How does a small helical protein hold on to a surface that offers so little charge? The target is pantothenate kinase from Bacteroidales, possibly just one domain of it. The site combines a largely nonpolar helix with neighbouring strands and more polar loops, so a binder has to fit each kind of surface while paying for any polar group it takes out of water.

Target sequence: MVSMGTGTSFVRVEGDKIQHIGGIGVGGGTLQGLSRLLLKTQDIHRIAEMGAKGDITNINLQIQDICNKPLPDLPLDATASNFGKADGNASVEDIAIGIIHMVLQSIGQAAYLASLNSTITDFVLIGNLTQLPQCRPIFSRMEEMYRVRFIIPSHAEYCTAIGAALTHTANQ

Starting minibinder: SDEALVRIIRILMKKKGDKVREYLRENSTLEELKKYYESLEELYEEFKDDEEYKEGLEKAMDIVKEVIEEKEQ

Co-folded model of the target and the binder:
């Protein structure tokens, strides 16, 4: 389970065993903090609207920017560096989609890396960030790259306290 | 699908229900708890045909409702 609150917590559930396996300081709080500084809003719906008008190829450095040939395991549109093309002329729309990609990709990459010594291939995403329309497509690209599944339950954003309670009880 | 979430809720209610109650008392606002209850009601309507999932969801709903009633007093 991946609980996307202010930061992000990772909880392994195997049979009846619950284990907190770690966390990262990237989550909804990061999205809101950067958006207040760079977009002058913390409203997730406005951030998503701005991001829908943005072009990620204007803000992120991609594999195709540094490599001319497709690679079997590395898509040309894969991120090489978040904000790697950013400069003082970046539009707020491009910045918005850049922040969304960076936060969600960091979470998905951390979840994948946390599972490398396990048989776990299914990750349940919960919390406020699941409201982003960009959430499903961004995680779908990571599913393809990592050969895993990112599952977004219905109403996952309303289950934040259950995820936090699960994280809290798993540390016991 | 929501089945993975409901499975987690079942396990959590089976083993750690008292700790979840205490956590919710200490860390949740009345507004958050009301939203949690609505989410649980929707999961219940979807999964009530599975007796183990139903039982876990009923326990989770009872816990959240109990904490709501405590905070409203």
């Amino acid at each position: 389970m991946v609980s996307m609150g202010t930061g992000t917590s990772f909880v392994r559930v195997e049979g009846d065993k619950i284990q907190h396996i770690g966390g990262i300081g990237v989550g909804g709080g990061t999205l809101q903090g950067l958006s207040r500084l760079l977009l002058k809003t913390q409203d997730i719906h406005r951030i998503a609207e701005m991001g829908a008008k943005g072009d990620i190829t204007n803000i992120n450095l991609q594999i195709q920017d540094i490599c001319n040939k497709p690679l079997p395991d590395l898509p040309l549109d894969a991120t090489a560096s978040n904000f790697g093309k950013a400069d003082g002329n970046a539009s707020v729309e491009d910045i918005a989609i850049g922040i969304i990609h960076m936060v969600l990709q960091s979470i998905g990459q951390a979840a994948y890396l946390a599972s490398l010594n396990s048989t776990i291939t299914d990750f349940v995403l919960i919390g406020n960030l699941t409201q982003l329309p960009q959430c499903r497509p961004i995680f779908s690209r990571m599913e393809e790259m990592y050969r895993v599944r990112f599952i977004i339950p219905s109403h996952a954003e309303y289950c934040t306290a259950i995820g936090a309670a699960l994280t809290h009880t798993a540390n016991q | 699908s929501d089945e993975a979430l409901v499975r987690i809720i079942r396990i959590l209610m089976k083993k750690k229900g008292d700790k979840v109650r205490e956590y919710l008392r200490e860390n949740s606002t009345l507004e958050e708890l009301k939203k949690y209850y609505e989410s649980l009601e929707e999961l219940y309507e979807e999964f009530k045909d599975d007796e183990e999932y139903k039982e876990g969801l009923e326990k989770a709903m009872d816990i959240v409702k109990e904490v709501i009633e405590e905070k409203e007093q």

All the structures and changes in binding here come from computation, not from measurement. Each variant is compared with the reference, meaning the best design so far. We begin with the starting minibinder, for which no reliable binding arrangement is predicted.

Q: Should the binder swap Tyr36→Phe be avoided?

A: No, it boosts predicted binding, and this variant becomes the reference. The binder now settles into a definite position, with Phe36 of its second helix resting against the target's Cys159, Ala161 and Ile162. The swap removes only a hydroxyl, which would plausibly be costly to bury there, although we have no trustworthy picture of the tyrosine for comparison.

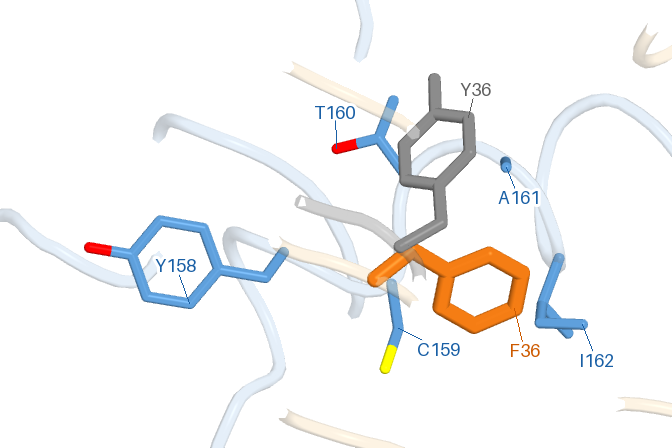
Tyr36→Phe beside target residues Tyr158 to Ile162, with the old side chain gray, the new one orange and the target's residues blue, as in all the close-ups. Here and below, any dashes link polar atoms that lie close in one sampled model; some don't hold up in repeat predictions, and the text doesn't count them.

Q: After Ala4→Pro, does the binder hold the target more or less avidly?

A: Apparently neither; predicted binding looks unchanged, and the reference stays. Ala4, early in the first helix, grazes the target's Val124, and proline grazes Ile151 as well. Nearby contacts shuffle, and the binder's Arg10 gains a salt bridge to the target's Asp16, to no net benefit. Proline is probably tolerated because a helix's first turn does not need its backbone NH.

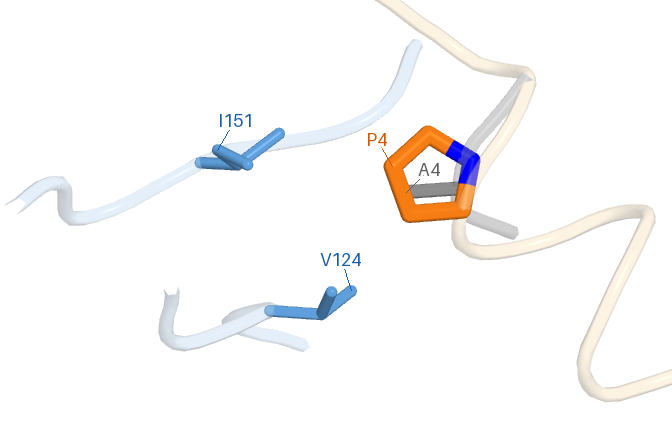
Ala4→Pro with the target's Val124 and Ile151.

Q: Is the Leu12→Ile variant a stronger binder than the reference?

A: No, it is predicted to be equivalent, so we leave it. Leu12, in the first helix, lies against the target's Ile162 and Leu166, whereas isoleucine keeps only Leu166. The binder's Ile9 also loses Ile162, while its Lys16 gains a hydrogen bond to the backbone of the target's Thr169. The loss and gain may offset each other.

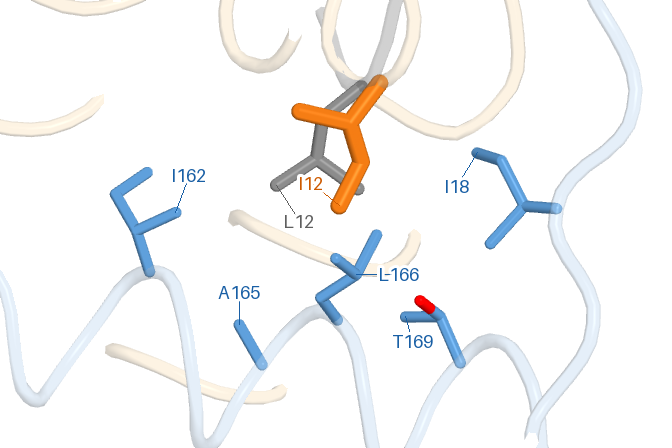
Leu12→Ile with target residues including Ile162 and Leu166.

Q: Suppose we can afford only variants that improve binding. Does Ser1→Asn qualify?

A: It doesn't; computed binding is flat. At the binder's loose amino terminus, serine and asparagine both merely brush the target's Ile151 and Pro153. One small polar group at the fringe seems as good as the other, and we keep serine.

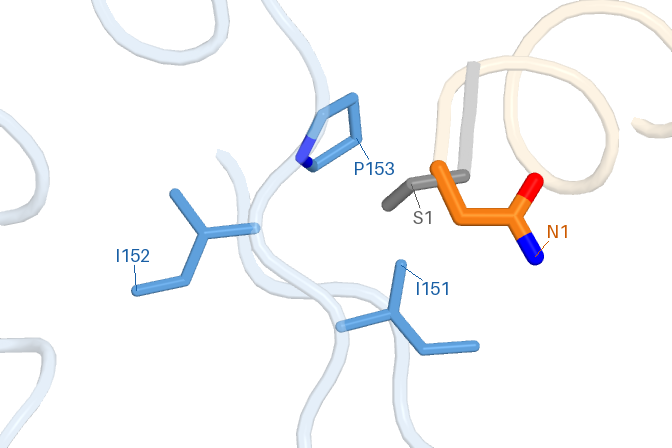
Ser1→Asn near the target's Ile151, Ile152 and Pro153.

Q: Briefly, what do Arg7→Lys and Lys35→Glu together do to binding?

A: They have essentially no predicted effect, and neither is kept. Position 7, in the first helix, gives up a faint contact with the target's Gly15. Position 35, in the second, leans on the target's Tyr158 with either charge, which suggests that the side chain's carbon stem makes this contact.

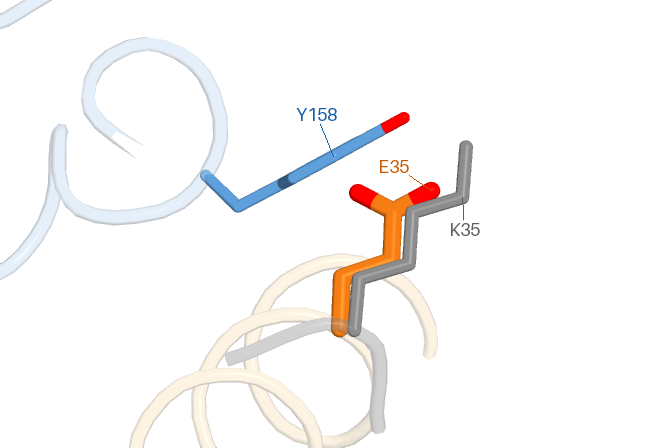
Lys35→Glu, one of the paired swaps, with the target's Tyr158.

Q: Is binding preserved in the Leu24→Phe variant?

A: Preserved and greatly improved, by prediction, so this is our new reference. Leu24, in the first helix, hardly reaches the target's Ala161, but phenylalanine covers both Ala161 and Ala165. Alanines leave a low spot on a helix surface, and the larger ring likely fills it. The binder's Ile8 also gains the target's Val13, and the improvement comes even though its Leu5, Ile9 and Phe36 each give up some packing.

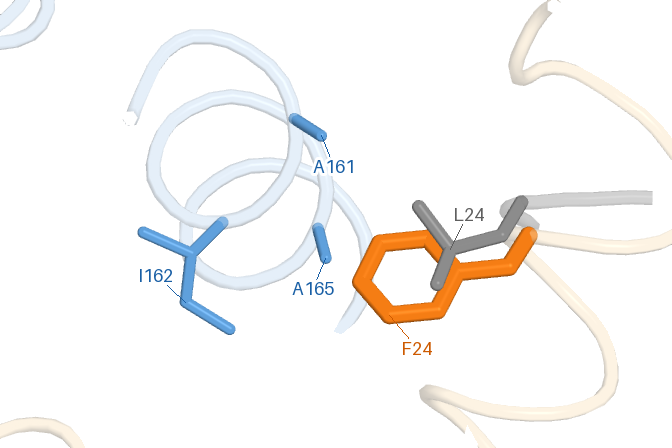
Leu24→Phe with the target's Ala161, Ile162 and Ala165.

Q: Should the combination of Ile9→Ala and Val20→Ala be avoided?

A: Yes, predicted binding drops sharply, and we discard the pair. In the reference's first helix, Ile9 skims the target's Ile162 and Val20 sits against Ala165. With both shortened, no dependable bound arrangement emerges. Lost nonpolar bulk, at the interface or within the binder, is a reasonable explanation, but we cannot divide the blame.

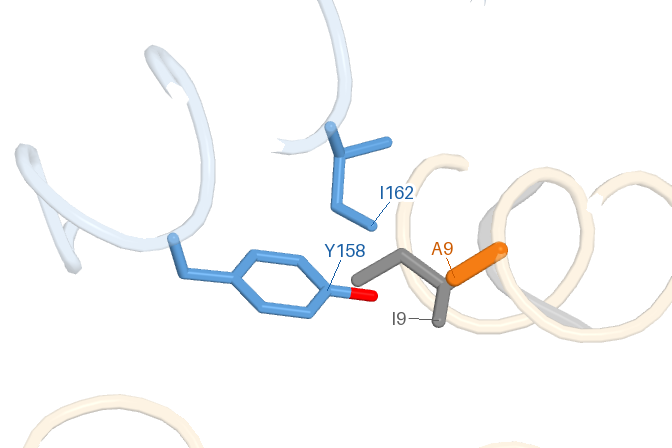
Ile9→Ala, one of the paired swaps, with the target's Tyr158 and Ile162.

Q: After Lys19→Glu, is binding more or less avid?

A: Neither, it seems; the prediction hardly moves, and lysine stays. Either residue at this first-helix position makes only glancing contact with the target's Thr169 and Gln172. Both partners are uncharged, which may be why reversing the charge matters so little.

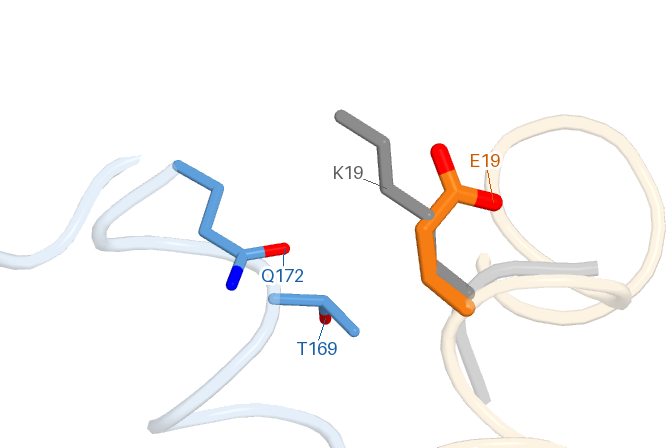
Lys19→Glu with the target's Thr169 and Gln172.

Q: Does Ile11→Lys make a stronger binder than the reference?

A: No, an equivalent one in the model, and it is not adopted. Ile11, in the first helix, nestles against the target's Val13, Asp16 and Ile18. Lysine trades that packing for a hydrogen bond to the backbone of the target's Gly15. Where a strand meets a loop, either kind of interaction apparently serves.

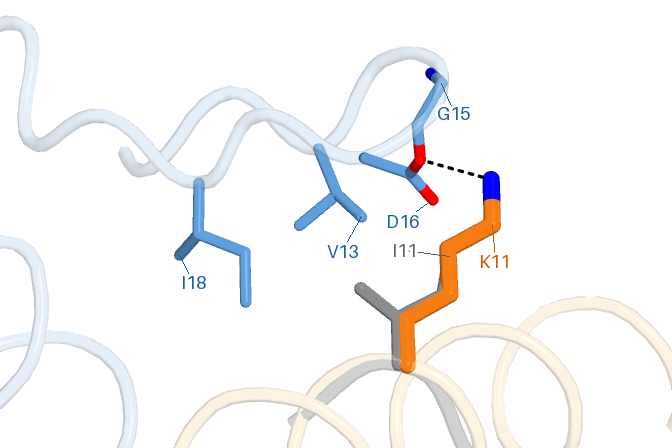
Ile11→Lys with the target's Val13, Gly15, Asp16 and Ile18.

Q: If only improvements earn a place, does Ser39→Val qualify?

A: It qualifies; predicted binding rises a great deal, and the reference now carries Val39. Serine at this second-helix position touches the target's His155, whereas valine presses against Tyr158. A branched hydrocarbon probably suits that aromatic ring better than a small hydroxyl does. Elsewhere, the binder's Ile8 picks up the target's Met1, and its Glu42 stops packing against His155.

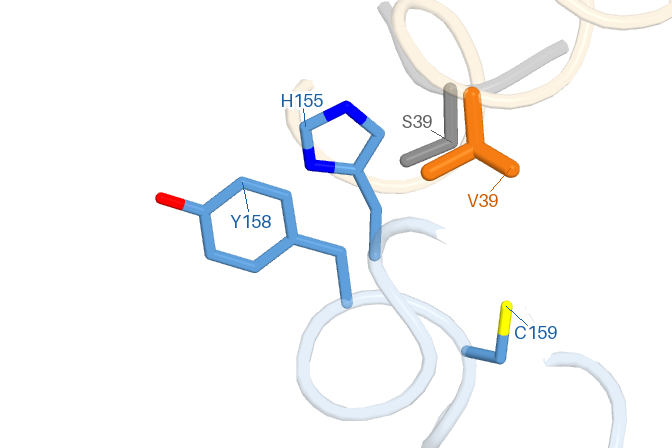
Ser39→Val with the target's His155, Tyr158 and Cys159.

Q: How do Met13→Ala and Lys35→Glu together affect binding?

A: They impair it severely in the prediction, so neither carries forward. Met13, in the first helix, just reaches the target's Ile162, and alanine makes no lasting contact. Glu35 still lies on the target's Tyr158, but the binder's Val39 loses that ring, and its Ile8 and Ile11 lose the target's Val13. Since Glu35 was tolerated earlier, we might suspect that methionine braces the binder. That was a different background, however, and neither swap is tested alone.

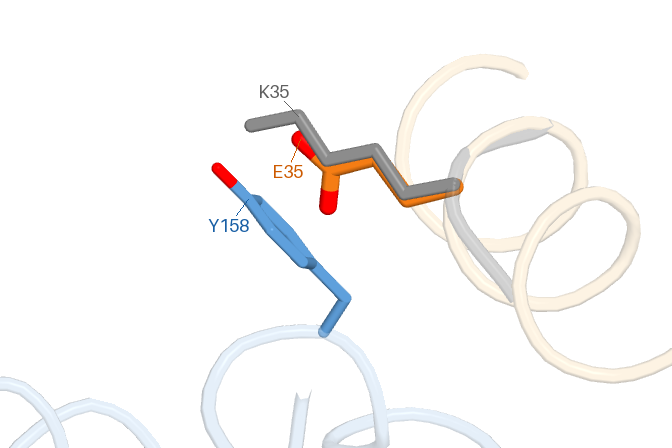
Lys35→Glu, here paired with Met13→Ala, beside the target's Tyr158.

Q: Is binding preserved with Asp2→Tyr and Tyr23→Arg?

A: No, it is predicted to be much reduced, and the pair is dropped. At the start of the first helix, Asp2 hydrogen-bonds to both the backbone and side chain of the target's Ser154. Tyrosine adds packing on Pro153 but keeps only the backbone bond. Farther along, Tyr23 spans the target's Ala164, Ala165 and His168, and arginine loses Ala164.

The binder's Leu5, Ile8 and Ile11 also lose packing on the target's loop and strands, while contacts grow along the target's helix. The binder may be shifting into a poorer fit, and either swap could be responsible.

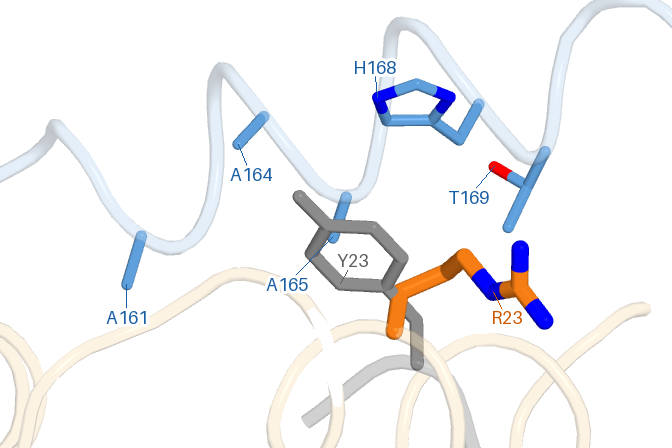
Tyr23→Arg, one of the paired swaps, with target residues including Ala164, Ala165 and His168.

Q: Should Lys35→Gly be avoided?

A: Yes, modelled binding drops, and we keep lysine. Lysine lies along the target's Tyr158, as glutamate does, but glycine scarcely meets it, and the binder's Val39 loses the ring too. A new contact between the binder's Phe24 and the target's Ile162 does not compensate. Glycine has no carbon stem to offer and may also loosen the second helix.

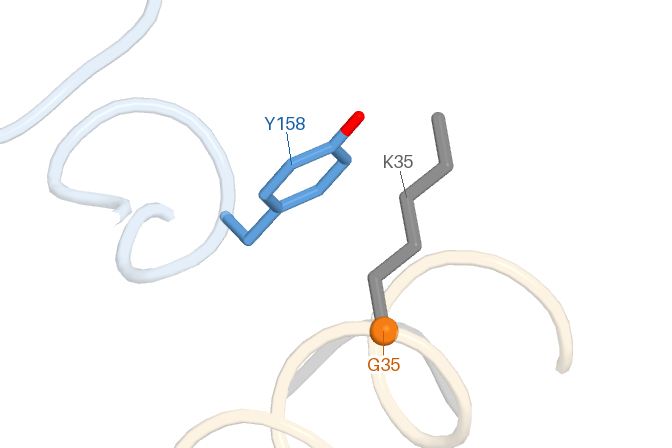
Lys35→Gly with the target's Tyr158.

Q: After Asp2→Asn and Leu33→Ala, does the binder bind more or less avidly?

A: Far less avidly, the prediction suggests, so the reference stands. Asparagine retains aspartate's hydrogen bonds to the target's Ser154. Leu33, in the second helix, only brushes the target's Ala161, and alanine loses even that. Packing also disappears at the binder's Ile11, Leu12 and Val20. Leucine may support the helices from within, but the lost charge at position 2 could matter too.

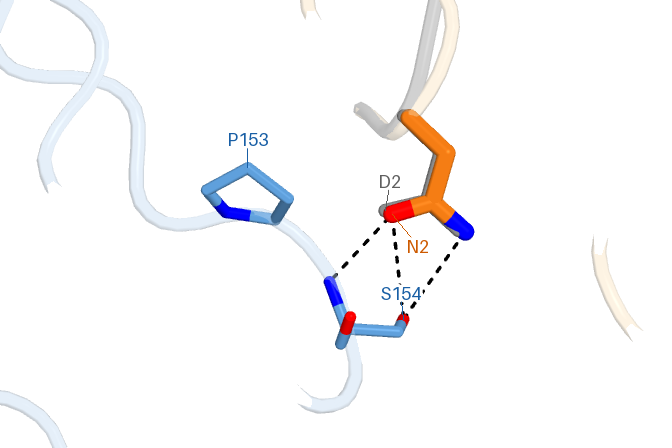
Asp2→Asn, one of the paired swaps, with the target's Pro153 and Ser154.

Q: Is the Val20→Ser variant stronger than the reference?

A: No, it is predicted to be much weaker, and valine stays. Val20 covers the target's Ala165, while serine leaves it and only grazes Thr169. A small polar group presumably cannot seal this nonpolar patch. The result fits the earlier loss with Ala20, and this time the position is isolated.

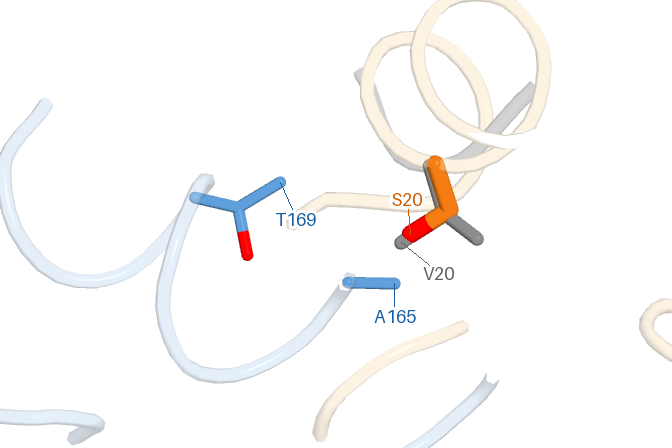
Val20→Ser with the target's Ala165 and Thr169.

Q: On a budget for improvements only, do Ala4→Pro and Glu38→Ile together qualify?

A: They do; predicted binding goes up, and both enter the reference. Where alanine only skims the target's Val124 and Ile151, proline now rests firmly on Ile151. In the second helix, Glu38 has no persistent contact, and isoleucine lightly touches the target's Tyr158. The binder's Asp2 gains the target's Pro153, while its Phe36 loses Cys159. Extra nonpolar contact may explain the gain, but proline alone was neutral in an earlier reference and Ile38 is never tried alone, so the credit goes to the pair.

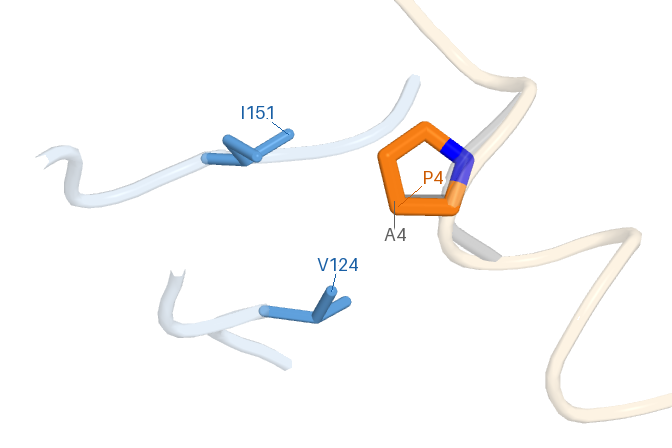
Ala4→Pro, here paired with Glu38→Ile, beside the target's Val124 and Ile151.

Q: Briefly, what does Lys16→Leu do to binding?

A: It impairs predicted binding and is not kept. Lys16, in the first helix, both packs against the target's Thr169 and hydrogen-bonds to its backbone. Leucine keeps the packing but cannot make the bond, which likely accounts for the decline. The binder's Asp2 also loses the target's Pro153, and a new bond from its Lys15 to the backbone of the target's Asp16 does not make up the difference.

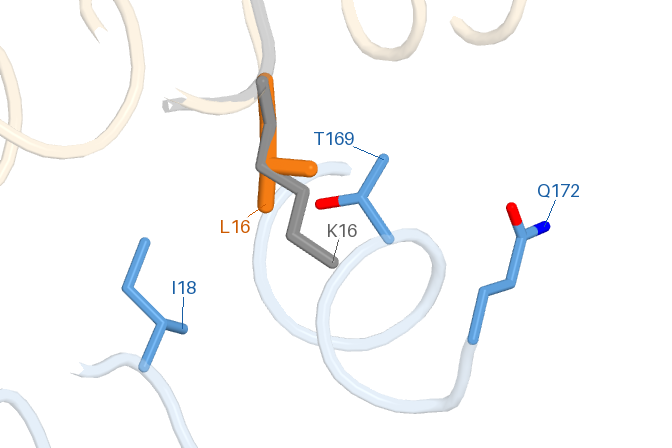
Lys16→Leu with the target's Ile18, Thr169 and Gln172.

The best design overall therefore carries Ala4→Pro, Leu24→Phe, Tyr36→Phe, Glu38→Ile and Ser39→Val. It is predicted to bind far better than the start, with a confidently modelled interface.

Final minibinder: SDEPLVRIIRILMKKKGDKVREYFRENSTLEELKKFYIVLEELYEEFKDDEEYKEGLEKAMDIVKEVIEEKEQ

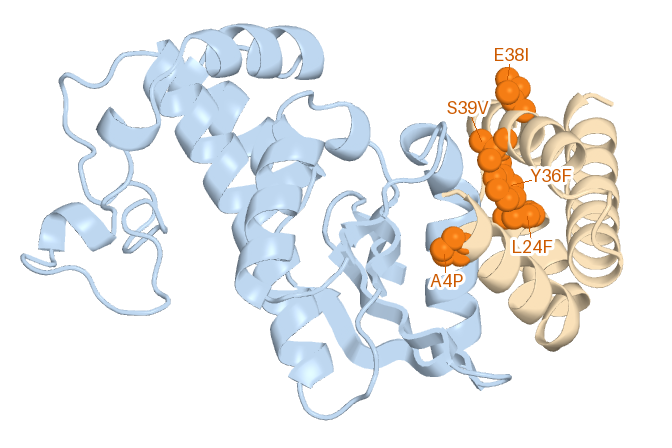
The final complex, with the target pale blue, the binder pale orange and the side chains that differ from the start as orange spheres.

So what does this target want? The predictions favor nonpolar cover for its helix: the binder's Phe24 over Ala161 and Ala165, Val20 on Ala165, Phe36 on Ile162, and Val39 against Tyr158 and Cys159. Binder position 35 seems to need a side chain long enough to lie on Tyr158. The binder's Leu12 and Tyr23 extend this cover, while its Pro4, Leu5, Ile8 and Ile11 meet the target's strands and loops, though position 11 also accepts lysine.

At the rim, the models favor hydrogen-bonding groups: the binder's Lys16 to the backbone of Thr169 and, with less direct evidence, its Asp2 to Ser154 and Glu42 to His155. They disfavor tyrosine at binder position 36, serine at 20 or 39, glycine at 35 and leucine at 16. They also counsel caution in trimming the binder's Ile9, Met13 or Leu33, which touch the target only lightly, yet were each shortened in a pair of swaps with a large predicted loss.